# A helical minibinder against a DUF192 domain-containing protein

Our target was a DUF192 domain-containing protein from the DPANN group: MKKFRKIKVGGEVIEAEVCDTAFKRARGLMFRKNPPPLFFIFKEPTRQPIHSFFCKQFKAIWLSDGKIIDEKIVKPFKISIVSKGKFTELIEIPL

The starting design was an 89-residue minibinder: NLALDRPFAILVAIAALTAADEPQTGEAEPDTMKEIADAIPALLKILRKRNPRLYRKAKRFVKKVKRKADHITELKDKLFNEFLAEVYQ

Backbone model:
């Protein structure tokens, strides 16, 4: 069952699917025809990289305690994209 | 798309679970299903060469997913967590 959450980012409200399991977090946008934006919440600040295999281009927004700390346009087939610093939330918006 | 330390094995597991779950979700296009079906053997071929131990674990996981395909929607999170534990032991 998919859980959605309305999130205000940069003055806009988006509805994002909550990635609340290890599988959903690892899969992310992979192999999905028309994925919604995705929302990730972490218990502790992390530097965990993201990748873009088997998915289309997306915008990644990293947040620390609700404040944006980094933003990147992620093109397909990138192995390891890292944020400028530790984050507690991540949003992936399909482009 | 969190990147984990064992990328080829984890990608195989994600592809296998996604492929097994697609009949129940009804979301996949034929092109997406072909992409998944092609990705599994290609990733396994790479993994066999780079890490035979992980290759055997990933291959075994693919077979387990196929056996449990009728119940995969409710089992996929449990199976994925078990695979992660096995891969990182």
């Amino acid at each position: 069952m998919k859980k959605f959450r309305k999130i205000k980012v940069g003055g806009e409200v988006i509805e994002a699917e909550v990635c609340d399991t290890a599988f959903k977090r690892a899969r992310g946008l992979m192999f999905r025809k028309n994925p919604p934006p995705l929302f990730f919440i972490f218990k502790e600040p992390t530097r965990q990289p993201i990748h873009s295999f088997f998915c289309k281009q997306f915008k990644a927004i990293w947040l620390s305690d609700g404040k944006i700390i980094d933003e990147k346009i992620v093109k397909p087939f990138k192995i390891s994209i890292v944020s400028k610093g530790k984050f507690t939330e991540l949003i992936e918006i399909p482009l | 798309n969190l990147a984990l330390d064992r990328p080829f094995a984890i990608l195989v597991a994600i592809a296998a679970l996604t492929a097994a779950d697609e009949p129940q979700t009804g979301e996949a296009e034929p092109d997406t299903m072909k992409e998944i079906a092609d990705a599994i053997p290609a990733l396994l071929k790479i993994l066999r060469k780079r890490n035979p131990r992980l290759y055997r674990k990933a291959k075994r996981f693919v077979k387990k997913v196929k056996r449990k395909a009728d119940h995969i929607t409710e089992l996929k999170d449990k199976l994925f967590n078990e695979f992660l534990a096995e891969v990182y032991q």

Let's begin with the site. The target offered a helix carrying Ala22, Phe23, Ala26 and Arg27, and loops carrying the hydrophobic Met30, Phe31 and Phe54. The binder covered this surface with helices 1, 2 and 4, while an acidic loop reached the target's Lys2 and Lys33.

Nothing was measured in a lab: the structures were predicted, and each effect was judged from the computed interface. Every mutant was compared with the best binder up to that point, which we'll call the parent sequence.

## The amino terminus and the middle of helix 1

The first mutant combined Leu2Lys and Glu29Asp. Binder Leu2 had rested against the target's Arg25, Phe40, Phe42 and Gln48, and Glu29 had formed a salt bridge with target Lys33. The pair was predicted to be very harmful, and no reliable bound arrangement emerged. A charge beside two phenylalanines was a plausible cause, although this mutant alone could not separate the two mutations.

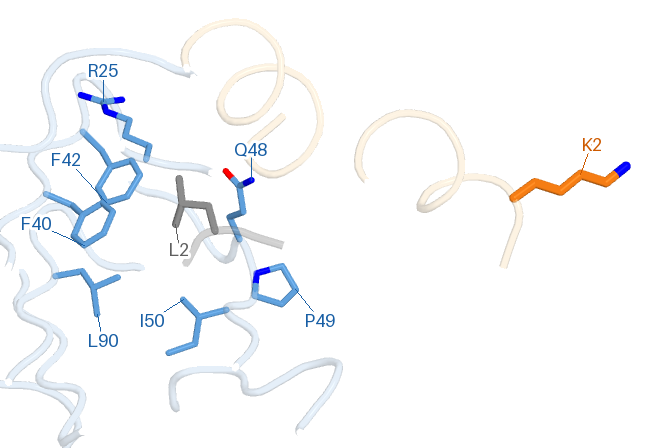
Leu2Lys, with the mutant laid onto the parent's pose, showing the old side chain in gray, the new in orange, and target residues including Arg25, Phe40 and Phe42 in blue. Only one of the repeated predictions is pictured each time, with dashes for its possible hydrogen bonds; the text goes by what most predictions agree on, which may be fewer bonds.

Next came Ile14Thr, where the isoleucine had touched the target's Ala26, Arg27, Met30 and Phe31. Predicted affinity was much higher, and this mutant became the parent sequence. Threonine kept those neighbors except Phe31, and the binder shifted: its Asn1 gave up hydrogen bonds to target Leu29 and His51, its Pro7 reached target Ile79, and its Phe8 reached target Phe53 and Ile79. The smaller side chain may have let helix 1 settle into a better position.

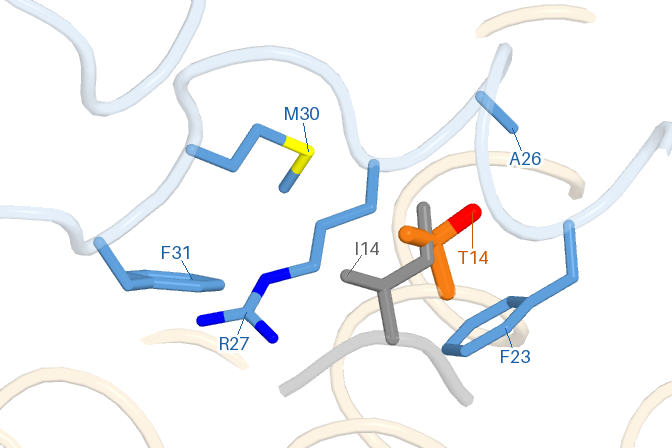
Ile14Thr among the target's Phe23, Ala26, Arg27, Met30 and Phe31.

Thr14Met then put a long, flexible side chain where threonine met the target's Ala26, Arg27 and Met30. It was computed to be strongly unfavorable. The binder could no longer be placed with confidence, which, together with the isoleucine result, suggested that room here was limited.

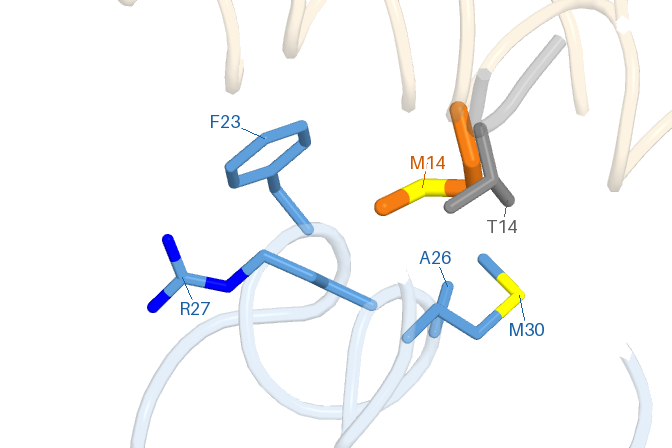
Thr14Met beside the target's Phe23, Ala26, Arg27 and Met30.

## Around the target's Phe31, Phe23 and Lys2

In helix 2, Glu35Asp shortened a side chain that had lain against target Phe31. The mutation was predicted to impair binding. Aspartate kept the charge but only grazed the ring, so glutamate's extra methylene probably supplied useful reach.

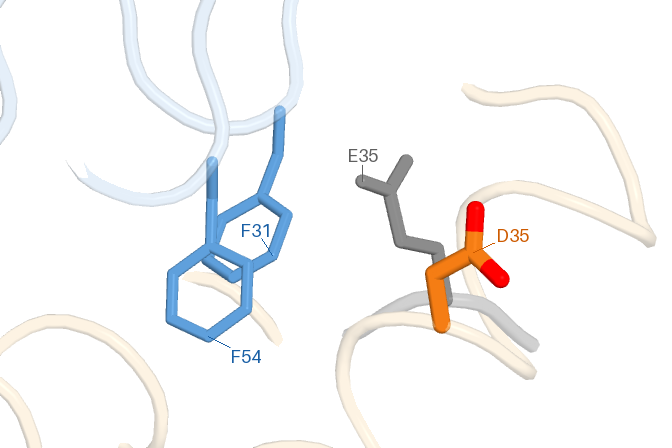
Glu35Asp with the target's Phe31 and Phe54.

Leu17Phe and Lys76Leu together changed two binder residues that had both leaned on target Phe23. Predicted affinity was far lower, with no dependable pose to inspect. A rigid ring or a branched leucine might have fitted poorly around that phenylalanine, but neither could be singled out.

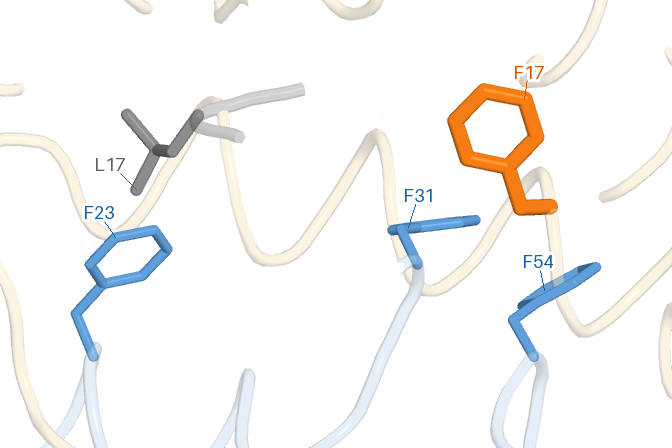
Leu17Phe, with the mutant laid onto the parent's pose, and the target's Phe23, Phe31 and Phe54.

Out in the binder's loop, Glu27Leu replaced the salt-bridge partner of target Lys2. This was predicted to be very harmful. Leucine lay against target Arg32 instead, and the pose shifted: binder Asn1 regained its original hydrogen bonds, while Pro7 and Phe8 left the target's Phe53 and Ile79 patch. The charge pair may have helped orient the whole binder.

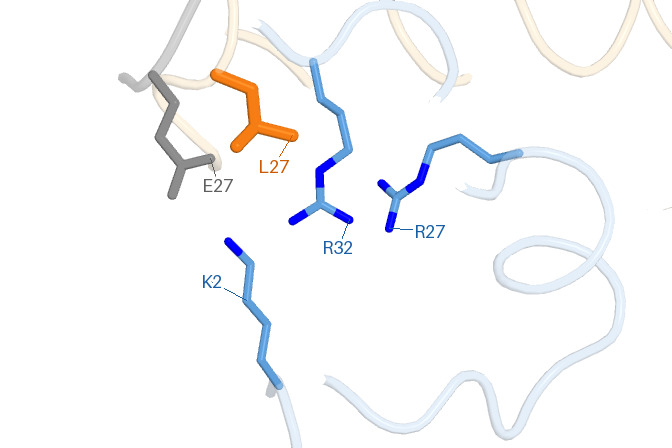
Glu27Leu, with the parent laid onto the new pose, near the target's Lys2, Arg27 and Arg32.

On helix 4, Phe80Leu removed a ring that had covered the target's Ala22, Phe23 and Ala26. The change was computed to be unfavorable. Leucine fell short of Ala26, and among other rearrangements, binder Thr18 and Glu22 lost contact with target Arg27. Alanines leave a shallow surface, which the broader phenylalanine presumably covered better.

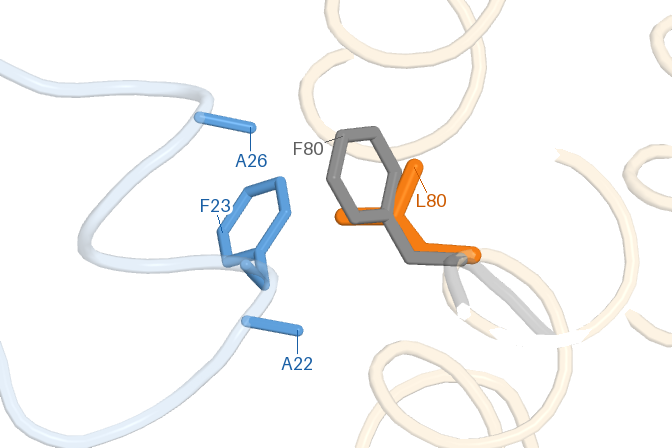
Phe80Leu facing the target's Ala22, Phe23 and Ala26.

Back on helix 1, Ala15Leu enlarged a residue whose methyl group had touched target Phe31. It was predicted to impair binding severely. Leucine reached the target's Met30, Phe31 and Phe54, but binder Phe8, Leu11 and Glu22 lost contacts with target Phe53, His51 and Arg27, respectively. The added bulk seemed to act as a wedge, gaining neighbors locally at the expense of the wider fit.

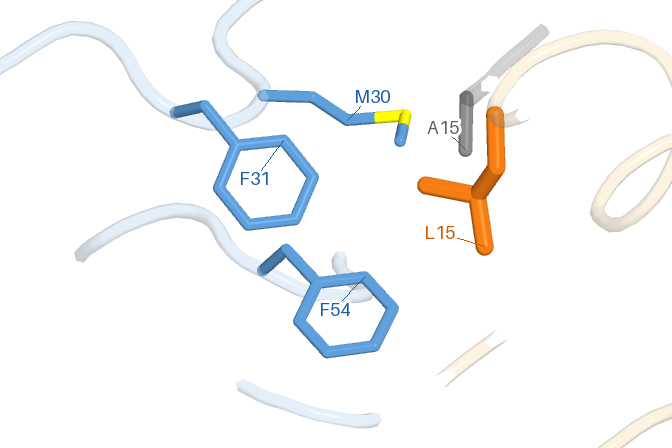
Ala15Leu with the target's Met30, Phe31 and Phe54.

Ala15Lys exchanged the same methyl group beside target Phe31 for a long, charged chain. Predicted affinity dropped sharply, and no convincing complex formed. Crowding could explain both substitutions, with lysine perhaps adding the cost of burying a charge.

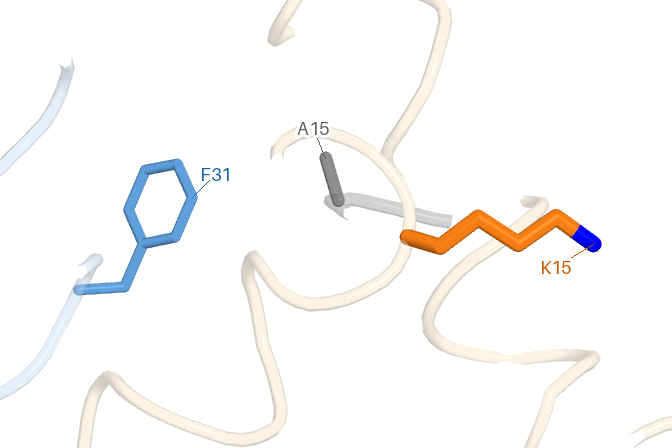
Ala15Lys next to the target's Phe31.

Leu4Ile was then paired with Glu35Leu. Binder Leu4 had only brushed target Ile79 and Ser80, while Glu35 had rested on target Phe31. The combination was predicted to be harmful. Ile4 found no lasting partner, Leu35 turned to target Phe54, and helix 1 lost contacts even as binder Glu27 gained salt bridges to target Arg27 and Arg32. As with aspartate at position 35, leaving Phe31 may have mattered, though the two mutations were not separated.

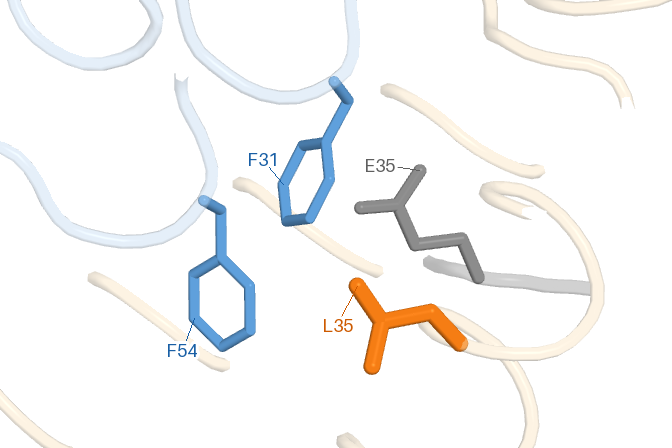
Glu35Leu with the target's Phe31 and Phe54.

## The ends of helix 1 and the surface between them

The next mutant carried Pro7Phe and Pro41Glu. Binder Pro7 had touched target Ile79, whereas Pro41 had no stable contact with the target. Together they were predicted to improve binding, and both entered the parent sequence. Phe7 spread across the target's His51, Phe53 and Ile79, taking over contacts from binder Phe8 and Leu11, while Glu41 stayed off the interface. Aromatic packing was an appealing explanation, but removing prolines could also have steadied either helix, so the credit belonged to the pair.

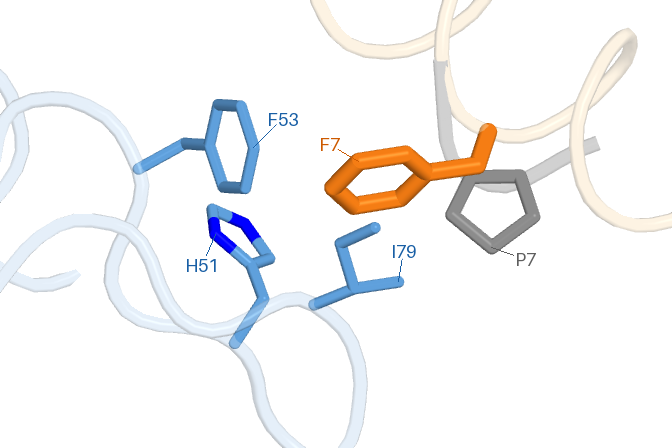
Pro7Phe with the target's His51, Phe53 and Ile79.

At the other end of helix 1, Glu22Leu replaced a glutamate that had no persistent target partner in this parent sequence. It was computed to be favorable and was carried forward. Leucine only skimmed target Arg27, while binder Asp77 gained hydrogen bonds to the backbone of target Ala22 and Phe23, and binder Phe80 lost touch with Phe23. The benefit may have been indirect, since leucine's own contact hardly explained it.

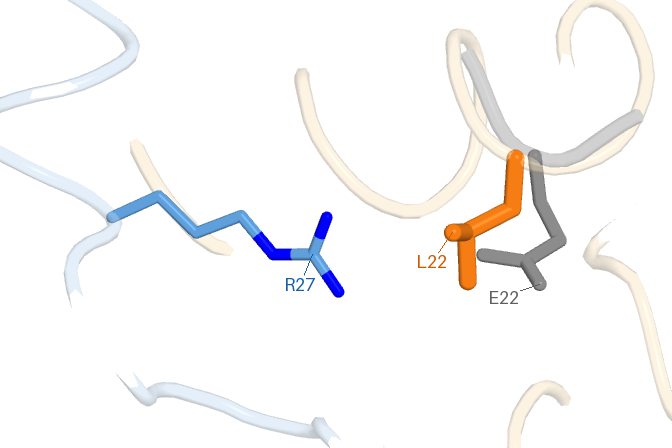
Glu22Leu near the target's Arg27.

Ala15Ile and Asp21Glu came together, changing the alanine against target Phe31 and an aspartate at the fringe of target Phe23. Predicted affinity was lower. Ile15 reached the target's Met30, Phe31 and Phe54, and Glu21 grazed target Phe23 and Arg27, but binder Thr18, Glu35 and Ala39 all lost Phe31. Although Glu21 might have contributed, this again looked like bulk at position 15 displacing its neighbors.

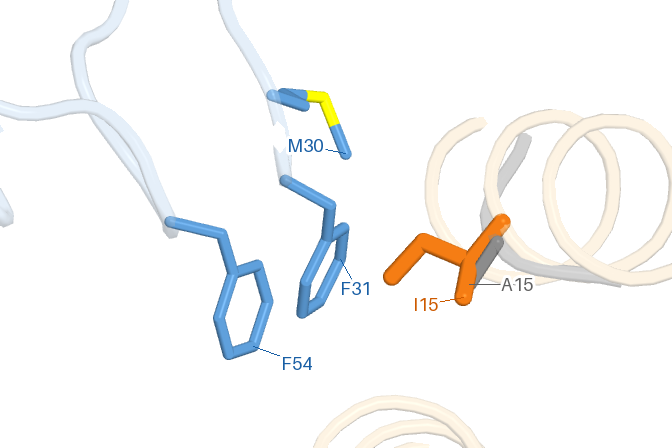
Ala15Ile with the target's Met30, Phe31 and Phe54.

Phe7Tyr added a hydroxyl to the ring that lay against the target's His51, Phe53 and Ile79. It was predicted to be harmful. Tyrosine kept those contacts and hydrogen-bonded to His51, yet binder Asp77 lost its bonds to the target backbone. The new hydrogen bond may not have repaid the cost of taking the hydroxyl out of water and disturbing the fit elsewhere.

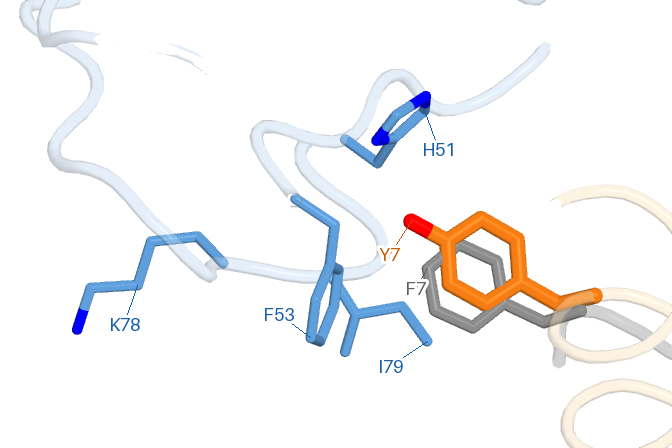
Phe7Tyr with the target's His51, Phe53, Lys78 and Ile79.

With Ile36Phe, an aromatic ring replaced a helix 2 side chain that had touched target Phe31. The result was computed to be highly unfavorable. Phe36 still met Phe31, but binder Thr18 no longer did, and the loop's salt bridges to target Lys2 and Lys33 disappeared. The larger ring probably pushed nearby parts of the binder out of position.

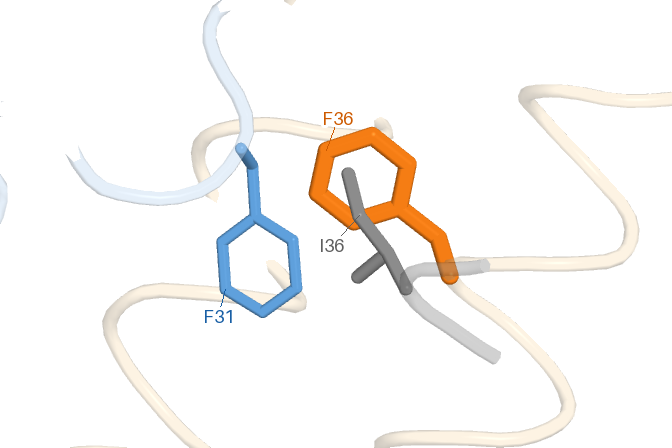
Ile36Phe beside the target's Phe31.

## The acidic loop and the target's helix

Thr14Pro and Glu27Tyr altered both the threonine against target Ala26, Arg27 and Met30 and the glutamate paired with target Lys2. This mutant was predicted to impair binding greatly, and its placement on the target was uncertain. Proline could have distorted helix 1, and tyrosine lacked the charge for a salt bridge, so either might have been responsible.

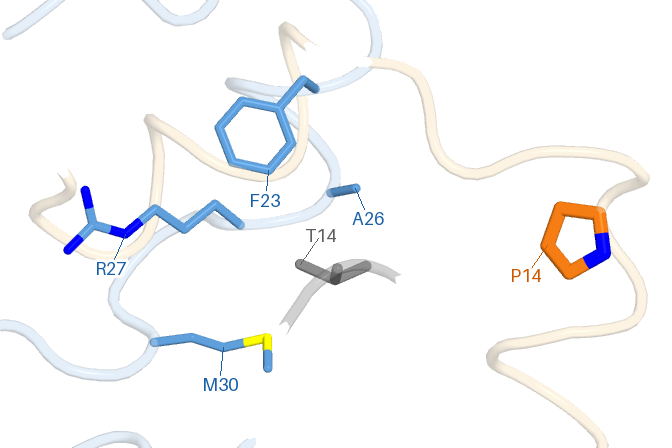
Thr14Pro, with the mutant laid onto the parent's pose, and the target's Phe23, Ala26, Arg27 and Met30.

Glu29Asp then appeared on its own, shortening the partner of target Lys33. It was predicted to be harmless, with no clear gain, so the parent sequence kept glutamate. Aspartate preserved the salt bridge, perhaps because the loop could accommodate either length. That pointed toward Leu2Lys as the trouble in our first mutant, although the parent sequence had changed since then.

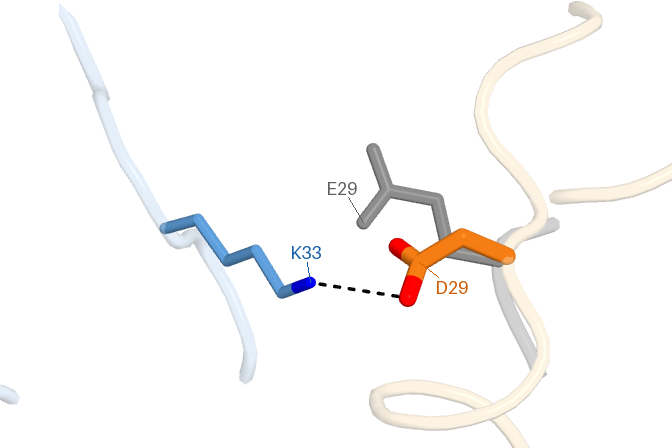
Glu29Asp with the target's Lys33.

Asp77Leu replaced a helix 4 residue that had hydrogen-bonded to target Thr21 and to the backbone of target Ala22 and Phe23. Predicted affinity fell steeply. Leucine still touched Thr21 but made none of those bonds, and binder Thr18 lost target Arg27. Backbone NH groups at the start of a helix need acceptors, and aspartate had likely capped them in a way that a hydrocarbon could not.

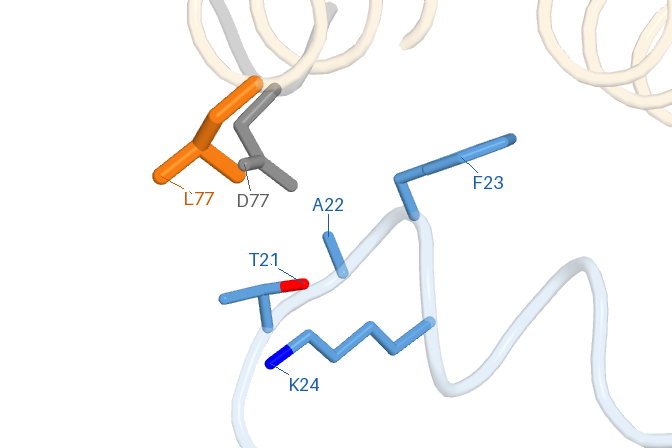
Asp77Leu with the target's Thr21, Ala22, Phe23 and Lys24.

Asp21Gly removed a side chain that had made only glancing contact with target Phe23. The mutation was computed to be unfavorable. Glycine had no lasting target contact, binder Glu29 lost its salt bridge, and binder Asp77 lost its bonds to the target backbone. The local contact explained little, but glycine's flexibility may have loosened the end of helix 1.

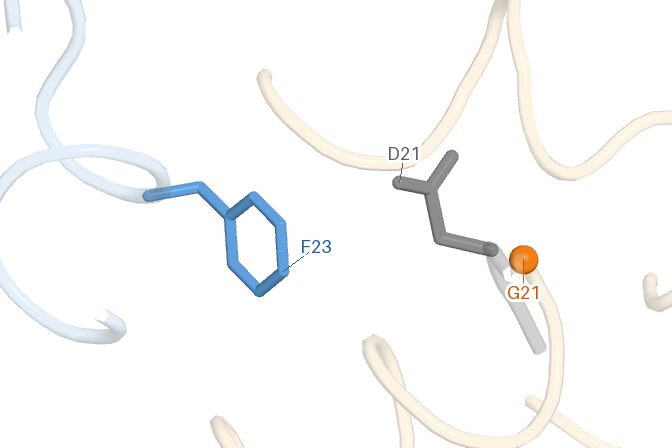
Asp21Gly near the target's Phe23.

## The whole interface

The best design carried Ile14Thr, Pro7Phe, Pro41Glu and Glu22Leu. Its interface was modelled with confidence, and its predicted affinity was far higher than that of the starting design.

Here is its sequence: NLALDRFFAILVATAALTAADLPQTGEAEPDTMKEIADAIEALLKILRKRNPRLYRKAKRFVKKVKRKADHITELKDKLFNEFLAEVYQ

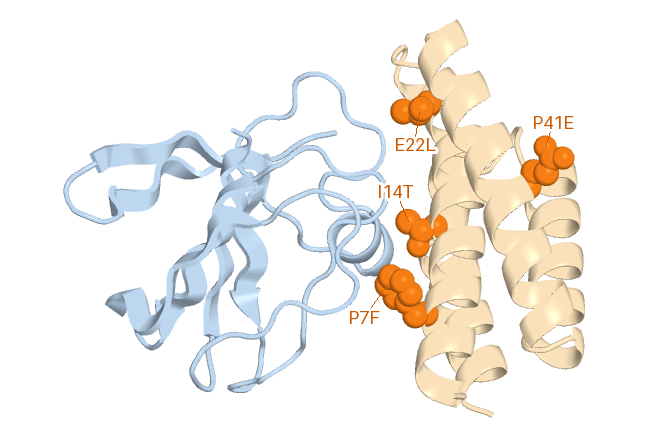
The final complex, with the target in pale blue, the binder in pale orange, and the side chains changed from the start as orange spheres.

So what did this target want from a binder? The predictions favored small side chains at the center of helix 1: threonine at position 14 against target Ala26, Arg27 and Met30, and alanine at 15 against target Phe31. Binder Thr18, Glu35, Ile36 and Ala39 completed the surroundings of that ring, while binder Leu17 and Lys76 flanked target Phe23. Farther out, the favored design placed phenylalanine at position 7, against target His51, Phe53 and Ile79, and at 80, over target Ala22 and Ala26. Leucine was preferred to glutamate at binder position 22, for less obvious reasons.

The predictions also favored well-placed acids on the binder: Asp77 at the start of the target's helix, Glu27 opposite target Lys2, and either acid at 29 opposite target Lys33. They argued against extra bulk at binder positions 14, 15 and 36, shorter side chains at 35 and 80, tyrosine at 7, glycine at 21, and hydrophobic replacements at 27 or 77. Above all, they favored side chains that fitted their own place without costing the rest of the interface its contacts.